# Side-chain replacements in a nanobody against a Streptomyces SH3 domain-containing protein

Target, an SH3 domain-containing protein from Streptomyces: MTKRSRPAAAAGLALGAALSLLGTAGTAEAAPAGTNGHATTVQAHSNLRDAPRTNSRIWGTTTKVTEAGVECYTRGQRVTAGGYTTDVWYLGTVIDYDIGHIYNNVWMWGGNVNVGADPAPGIPAC

Starting nanobody (numbered sequentially, without an antibody scheme): QVQLQESGGGLVQAGGSLRLSCAASGNIRSIGSMGWYRQAPGKEREFVAAIFSNGNTLYADSVKGRFTISRDNAKNTVYLQMNSLKPEDTAVYYCASIINGYWGQGTQVTVSS

A model of the two together, with the target as the first chain:
Amino acid sequence: MTKRSRPAAAAGLALGAALSLLGTAGTAEAAPAGTNGHATTVQAHSNLRDAPRTNSRIWGTTTKVTEAGVECYTRGQRVTAGGYTTDVWYLGTVIDYDIGHIYNNVWMWGGNVNVGADPAPGIPAC
Amino acid sequence: QVQLQESGGGLVQAGGSLRLSCAASGNIRSIGSMGWYRQAPGKEREFVAAIFSNGNTLYADSVKGRFTISRDNAKNTVYLQMNSLKPEDTAVYYCASIINGYWGQGTQVTVSS
């Protein structure tokens, strides 16, 4: 069940993430460290960031509801979008299966992550 | 709950081929994108190949052109065809649900020179 009634993608530049798949972080070449992630999805038009705040680098932006695994949460910047407010941010992995890319160690604003509540029960603090 | 079981490992001479299988059972709706990882003695587990939910694939540079990942959704099984095997491919190979944290028990592949 989604937490917001409207798309909440932060107005941010599409990050030409350092997607040098020739060994960059955020590629599938790295073994997933904590494959114990909580499986969920992240909403369309969600920015995948390097820090739990909106003035951070964007590695990529989802174009549809997208497969994600959440490792842990932290409290970061408080954001209000689509009638929902939270300061909870999740660290995890997002798979963009349309382009065949795995984003490791990205931050997602909690309002975009379909885990029910913020913080979600069963997801530990980082 | 999803259970993953690898099979098809064994001893093979360099230049040979093996096909690994990973059969999924249980609540398979939660499987998602699947991958193969390997761990050689004294090394960390490393990525080998992935097949995503839409069928797209991704390979580690060290295996491109030699290994092929495929999926038979009717059998809930993922395969890794390994050709032109080298001694450095010797490892325990693990099947995994990339997002969900389900791992198989591993199957040993040993490539002799």

All structures and outcomes were computed, not measured, with each change judged by how a predictive model rated the interface.

## Design 1: Gly32Arg and Phe52Leu

Making Gly32Arg in the nanobody's CDR1 and Phe52Leu in its CDR2 left the predicted chance of binding about the same. Neither this design nor the starting one could be placed reliably on the target, so the starting sequence remained the baseline.

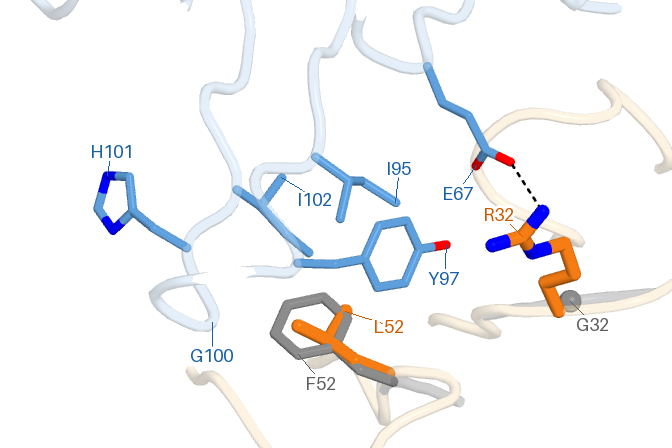
Gly32Arg and Phe52Leu near target Glu67, Ile95, Tyr97 and Ile102, with old side chains gray, new ones orange and target residues blue. Each close-up shows one of several predicted models, with close polar atoms joined by dashes; the description keeps to bonds found in a majority of the models.

## Design 2: Asn54Gly

Asn54Gly, in CDR2, was disfavored by the calculation and dropped. It removed a polar side chain and allowed more backbone freedom, but there was no dependable pose to explain the decline.

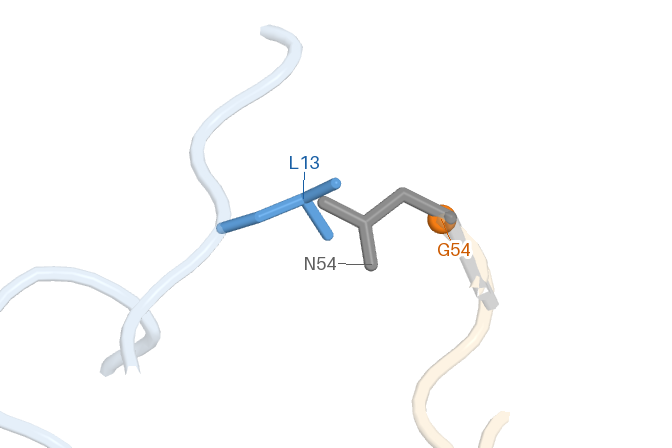
Asn54Gly near target Leu13, with the two nanobodies superposed.

## Design 3: Phe52Ile, Ile99Ala and Gly101Asn

Combining Phe52Ile in CDR2 with Ile99Ala and Gly101Asn in CDR3 made binding less likely, by the model. Two hydrophobic side chains shrank and a glycine gave way to an amide. Docking stayed uncertain, and none was kept.

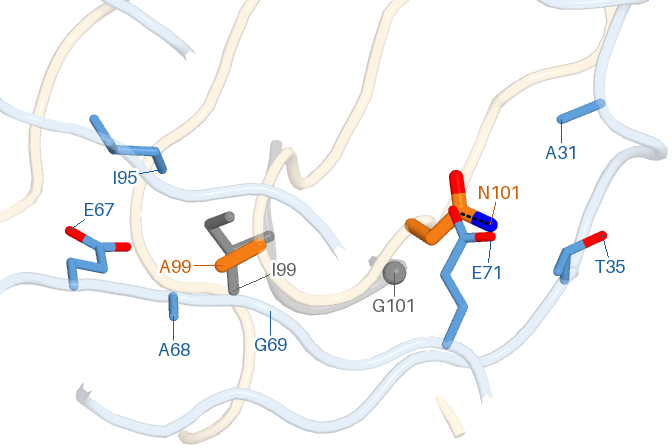
Ile99Ala and Gly101Asn, with target residues including Thr35, Glu67 and Ile95.

## Design 4: Asn54Val

The calculation was indifferent to Asn54Val in CDR2. The small, branched hydrophobic side chain avoided the decline seen with glycine but produced no trustworthy pose, and the baseline stood.

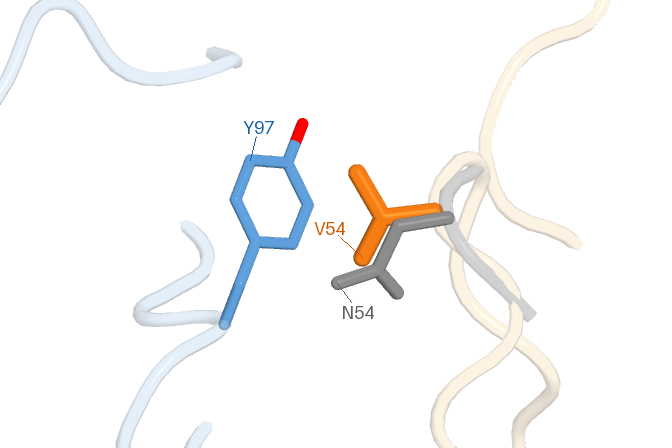
Asn54Val near target Tyr97, with the two nanobodies superposed.

## Design 5: Phe52Trp and Ile98Phe

Phe52Trp in CDR2 and Ile98Phe in CDR3 were together disfavored by the calculation. The extra aromatic bulk did not settle the nanobody on a site, and both replacements were discarded.

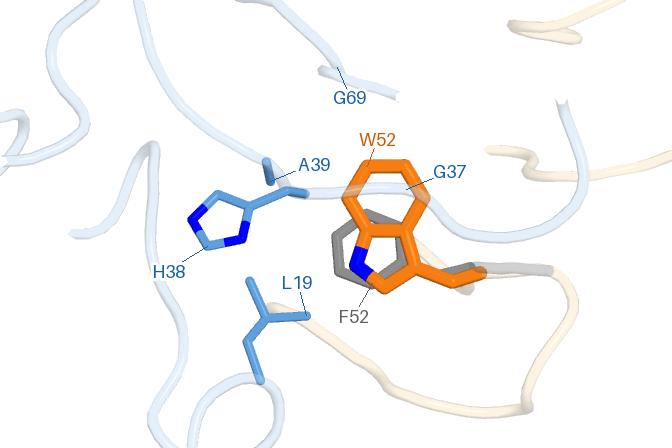
Phe52Trp near target Leu19, His38 and Ala39, with the two nanobodies superposed.

## Design 6: Ser33Gly

With Ser33Gly in CDR1, the model rated binding less likely. The loop lost a hydroxyl that could form hydrogen bonds, although no partner could be identified without a reliable pose. The serine stayed.

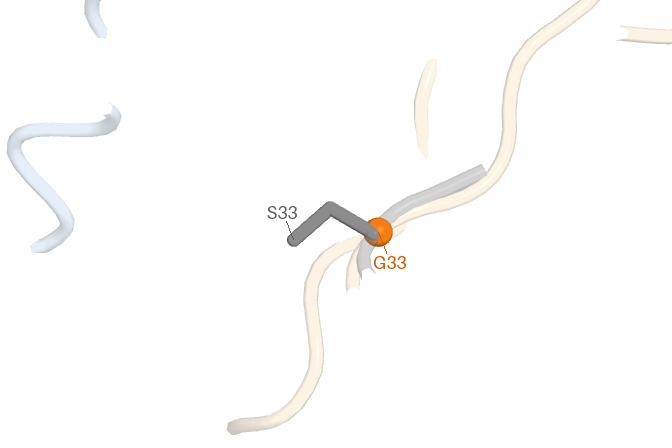
Ser33Gly in the superposed nanobodies, with no target residue close enough to draw.

## Design 7: Asn54Phe and Tyr102Glu

The calculation disfavored the pairing of Asn54Phe in CDR2 with Tyr102Glu in CDR3. One loop gained a ring while the other traded a ring for a negative charge. The placement remained unresolved, and neither was retained.

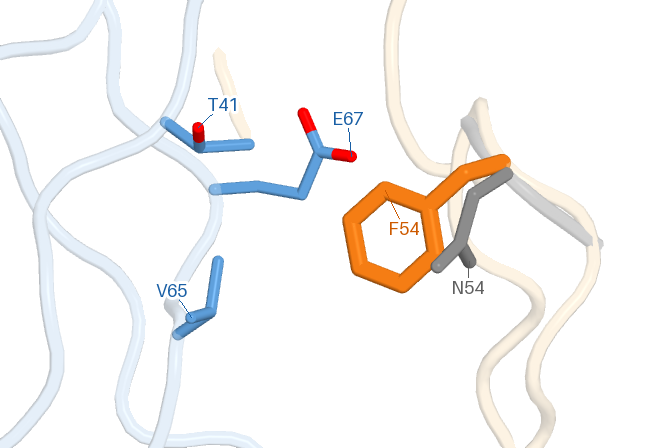
Asn54Phe near target Thr41, Val65 and Glu67, with the two nanobodies superposed.

## Design 8: Ser33Tyr and Asn54Thr

A design carrying Ser33Tyr in CDR1 and Asn54Thr in CDR2 was less likely to bind, by the model. Tyrosine offered a hydroxyl on a much larger side chain than serine, but no credible contacts emerged to account for the result. The baseline was unchanged.

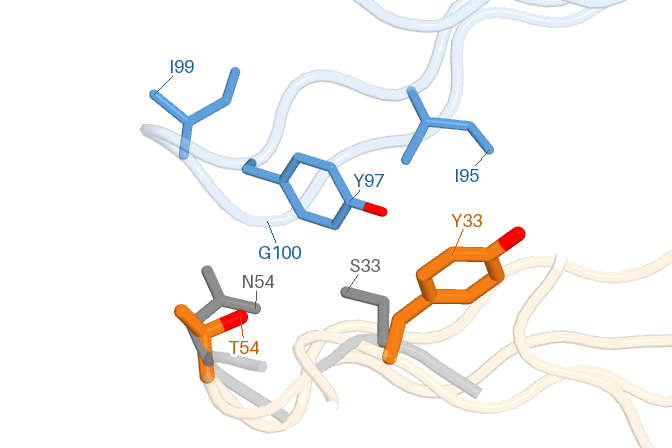
Ser33Tyr and Asn54Thr near target Ile95, Tyr97, Ile99 and Gly100, with the two nanobodies superposed.

## Design 9: Gly32Arg and Asn56Arg

Gly32Arg in CDR1 together with Asn56Arg in CDR2 was favored by the calculation, and the pair became the baseline. The nanobody now had a well-defined pose. Its Arg32 lay against Glu67 on a target strand, while its Arg56 hydrogen-bonded to the backbone of target Asp98 and rested on target Ile99 and Gly100.

Long, positively charged side chains plausibly suited a surface bearing acidic residues and accessible backbone oxygens. Arg32 had not sufficed alongside Leu52 in design 1, but neither arginine was tested alone, so the credit was shared.

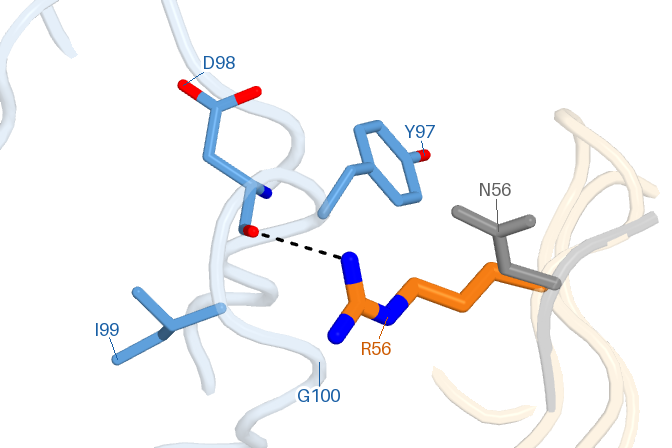
Asn56Arg near target Tyr97, Asp98, Ile99 and Gly100, with the two nanobodies superposed.

## Design 10: Asn100Gly

Asn100Gly, in CDR3, was neither favored nor disfavored by the calculation. The nanobody's Asn100 had made a backbone-to-backbone hydrogen bond with Gly37 in a target loop. In the shifted pose, the glycine lacked that bond and only grazed target Gly34 and Asn36. The baseline kept its asparagine.

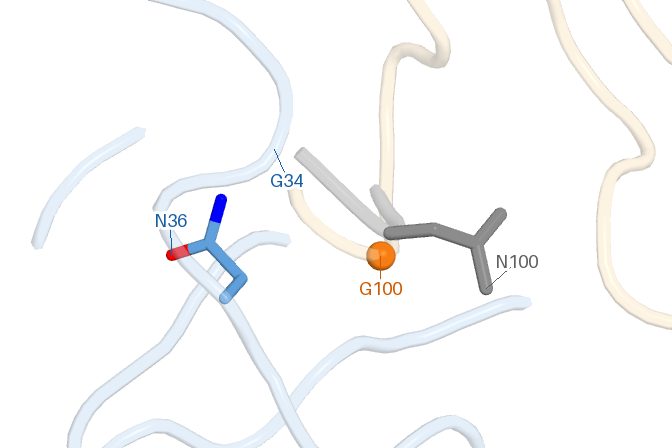
Asn100Gly near target Gly34 and Asn36, with the two nanobodies superposed.

## Design 11: Ile99Leu

Ile99Leu in CDR3 left binding about as likely, by the model, and was not adopted. The isoleucine had sat against target Ala39, Glu67, Ala68, Gly69, Thr93 and Ile95, all on strands. Leucine reached the same patch except for Ala39.

As the pose moved, nanobody Ser33 gained a hydrogen bond to target Tyr97, and nanobody Arg56 bonded to that tyrosine's backbone but left target Ile99. The patch apparently accepted either branching pattern.

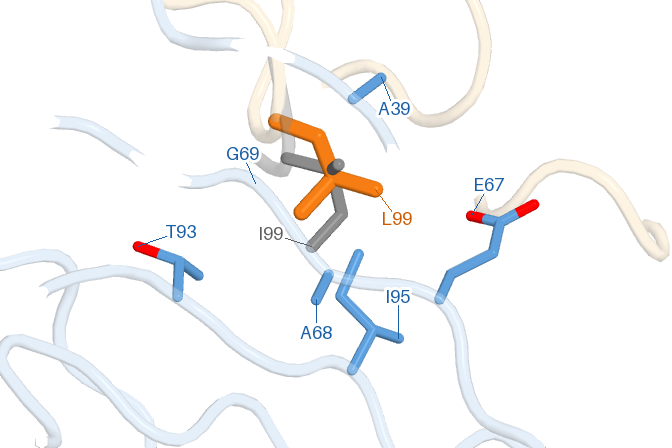
Ile99Leu among target Ala39, Glu67, Ala68, Gly69, Thr93 and Ile95.

## Design 12: Phe52Leu

The model found binding more likely with Phe52Leu in CDR2, which entered the baseline. Phenylalanine had covered target Ile95, Tyr97, Gly100 and Ile102, and the smaller leucine kept all but Gly100.

The pose adjusted, adding hydrogen bonds from nanobody Ser33 to target Tyr97 and from nanobody Tyr37 to target Asn104, and bringing nanobody Leu58 against target His101. Nanobody Arg32 stopped packing against target Glu67, and nanobody Ile99 left target Thr93. The gain may have come from this reseating, with leucine still matching the hydrophobic patch.

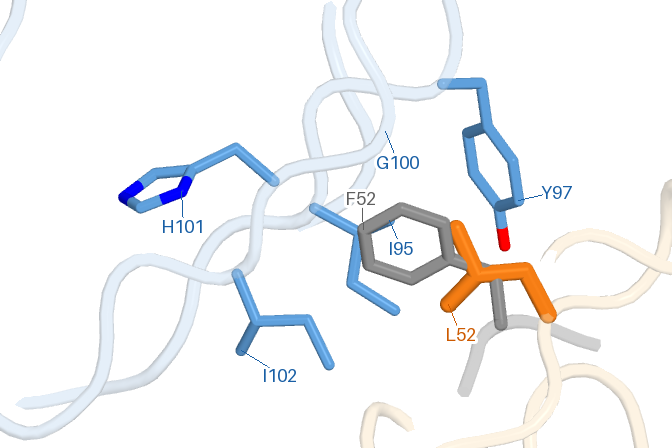
Phe52Leu beside target Ile95, Tyr97, Gly100, His101 and Ile102.

## Design 13: Ser53Thr, Arg56His and Ile99Met

Ser53Thr and Arg56His in CDR2, with Ile99Met in CDR3, were strongly disfavored by the calculation and discarded. In the baseline, nanobody Ser53 had hydrogen-bonded to target Tyr97, Arg56 to the backbone of target Ile99, and the nanobody's own Ile99 had covered the strand patch around target Ala68.

No reliable pose survived. Histidine's shorter reach and usual lack of charge offered one explanation, but the three replacements could not be separated.

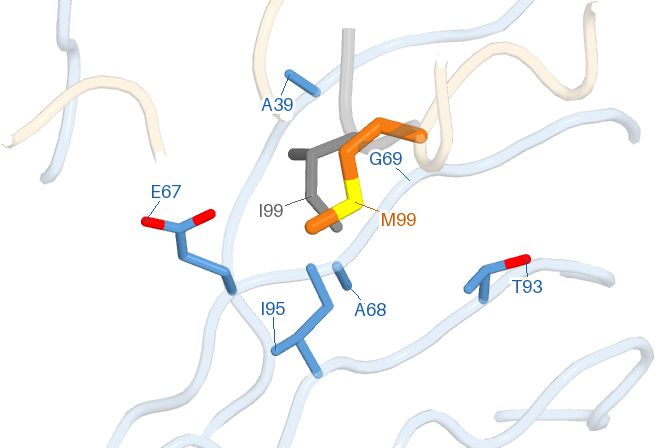
Ile99Met with target Ala39, Glu67, Ala68, Gly69, Thr93 and Ile95.

## Design 14: Leu52Phe, Ser53Trp and Ile99Thr

Leu52Phe and Ser53Trp in CDR2, plus Ile99Thr in CDR3, made binding more likely, by the model, and all were carried forward. The restored phenylalanine regained target Gly100, and tryptophan lay against target Tyr97 where serine had made a hydrogen bond. Threonine gave up target Ala39 but kept isoleucine's other contacts and hydrogen-bonded to target Glu67.

In the new pose, nanobody Ser33 switched from target Tyr97 to Glu67, bonding through both backbone and side chain. Nanobody Arg32 exchanged a salt bridge with that glutamate for packing, and nanobody Tyr37 lost its bond to target Asn104. Aromatics by the tyrosine and hydroxyls by the glutamate seemed a good chemical match, though no single replacement could be credited.

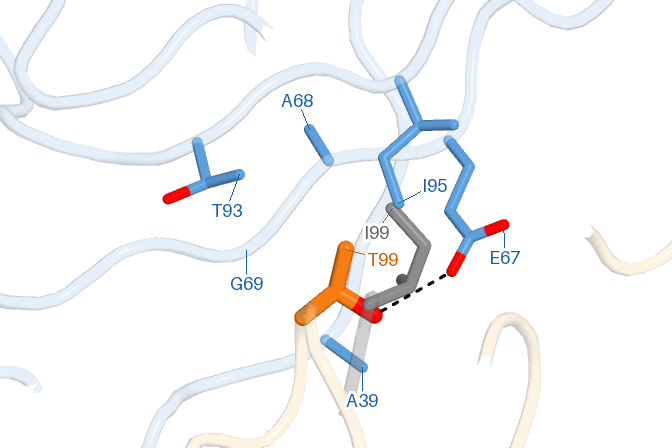
Ile99Thr with target Ala39, Glu67, Ala68, Gly69, Thr93 and Ile95.

## Design 15: Asn100Gly

Asn100Gly in CDR3, made on the current baseline, was strongly favored by the calculation and adopted. Both asparagine and glycine formed the backbone hydrogen bond to target Gly37, so the contacts did not explain the large gain.

Glycine may have let the loop hold that bond with less strain. In design 10 the same replacement had lost the bond and brought no benefit, suggesting that its value depended on the surrounding residues.

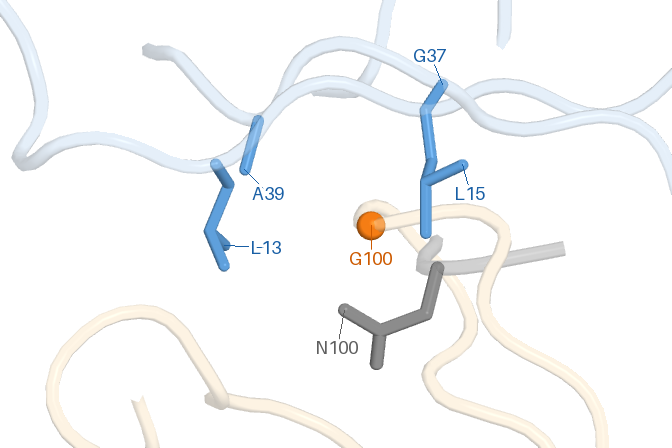
Asn100Gly near target Leu13, Leu15, Gly37 and Ala39.

## Design 16: Ser33Pro and Gly101Lys

Ser33Pro in CDR1 and Gly101Lys in CDR3 left the nanobody far less likely to bind, by the model. Its Ser33 had bonded to target Glu67 through hydroxyl and backbone, and proline has neither a hydroxyl nor a backbone NH. Its Gly101 had skimmed the target loop from Thr35 to Gly37, where lysine may have lacked room. Either could have caused the loss of a defined pose, and both were dropped.

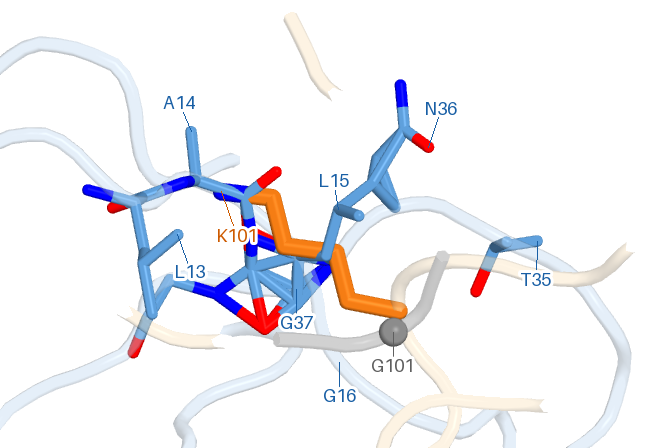
Gly101Lys superposed on the baseline pose, near target Leu15, Thr35, Asn36, Gly37 and His38.

## Design 17: Arg29Leu and Ile31Leu

The calculation favored Arg29Leu with Ile31Leu, both in CDR1, and they joined the baseline. Neither original residue had touched the target consistently. Afterward, nanobody Leu29 only brushed target Ala39, and Leu31 still had no lasting contact.

The pose shifted, however. Nanobody Arg32 recovered its salt bridge with target Glu67 and hydrogen-bonded to the backbone of target Ala68, while nanobody Thr99 reached target Thr93. The pair probably helped indirectly, by changing how the loop presented its neighbors.

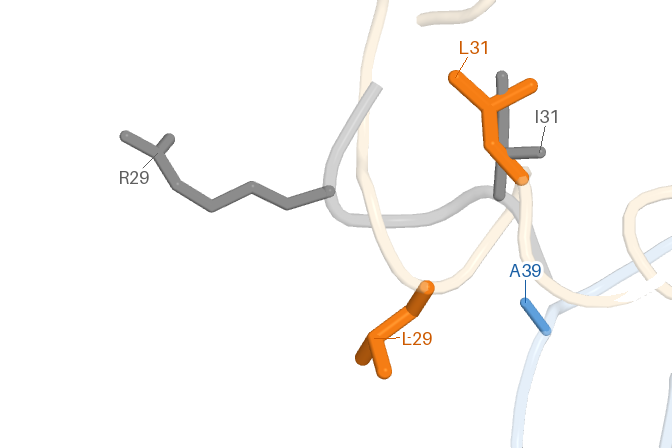
Arg29Leu and Ile31Leu near target Ala39, with the two nanobodies superposed.

## Design 18: Ser33Thr, Phe52Tyr and Thr99Lys

Ser33Thr in CDR1, Phe52Tyr in CDR2 and Thr99Lys in CDR3 were heavily disfavored by the calculation, and the baseline was retained. Nanobody Ser33 and Thr99 had both hydrogen-bonded to target Glu67, and Phe52 had covered the patch around target Ile95.

The model could no longer place the nanobody reliably. An added methyl by the glutamate, a hydroxyl on the hydrophobic patch or a long lysine against the strands might each have interfered.

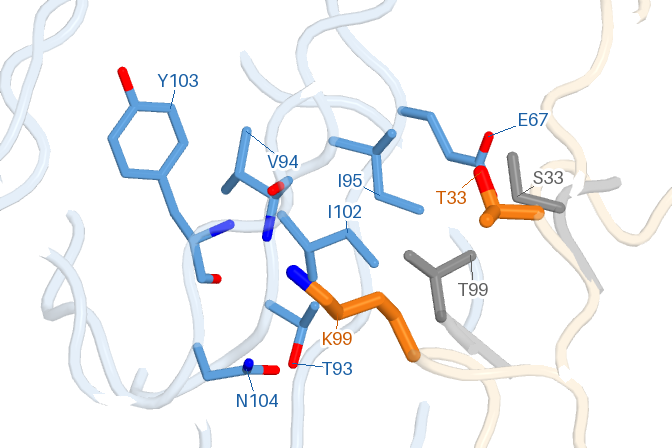
Thr99Lys and Ser33Thr superposed on the baseline pose, with target residues including Glu67, Thr93, Ile95 and Ile102.

## The resulting nanobody

Design 17 was the best overall, with a confidently predicted interface, and was far more likely to bind than the start, by the model. It carried Arg29Leu, Ile31Leu, Gly32Arg, Ser53Trp, Asn56Arg, Ile99Thr and Asn100Gly, with position 52 back at phenylalanine.

Final sequence: QVQLQESGGGLVQAGGSLRLSCAASGNILSLRSMGWYRQAPGKEREFVAAIFWNGRTLYADSVKGRFTISRDNAKNTVYLQMNSLKPEDTAVYYCASITGGYWGQGTQVTVSS

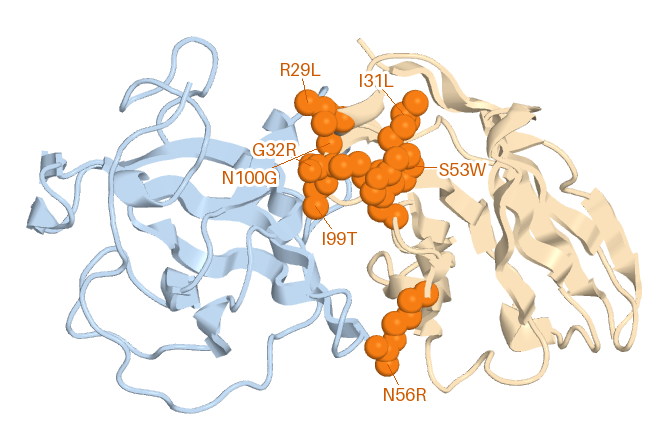
The final complex, with the target pale blue, the nanobody pale orange and side chains that differ from the start as orange spheres.

## What this target wants from a binder

The predictions favored surrounding target Glu67 with a positive charge and small hydrogen-bond donors, supplied by nanobody Arg32, Ser33 and Thr99. Arg32 also bonded to the backbones of target Thr40 and Ala68. Nanobody position 99 accommodated compact, branched side chains against the strands, and position 100 did best as a glycine, provided its backbone still paired with target Gly37.

The patch formed by target Ile95, Tyr97 and Ile102 suited hydrophobic cover from nanobody Phe52, Trp53, Leu58 and Ile98, with leucine also workable at 52. Nanobody Asn54 rested on target Tyr97, and the long Arg56 reached the backbones of target Tyr97 and Asp98. Leucines at nanobody positions 29 and 31 were favored together despite little direct contact.

The calculation argued against removing the serine at nanobody position 33, and every design that replaced it was disfavored. Histidine at 56, methionine or lysine at 99, tyrosine at 52 and lysine at 101 also warrant caution, although each appeared only in a combination that lost the predicted pose.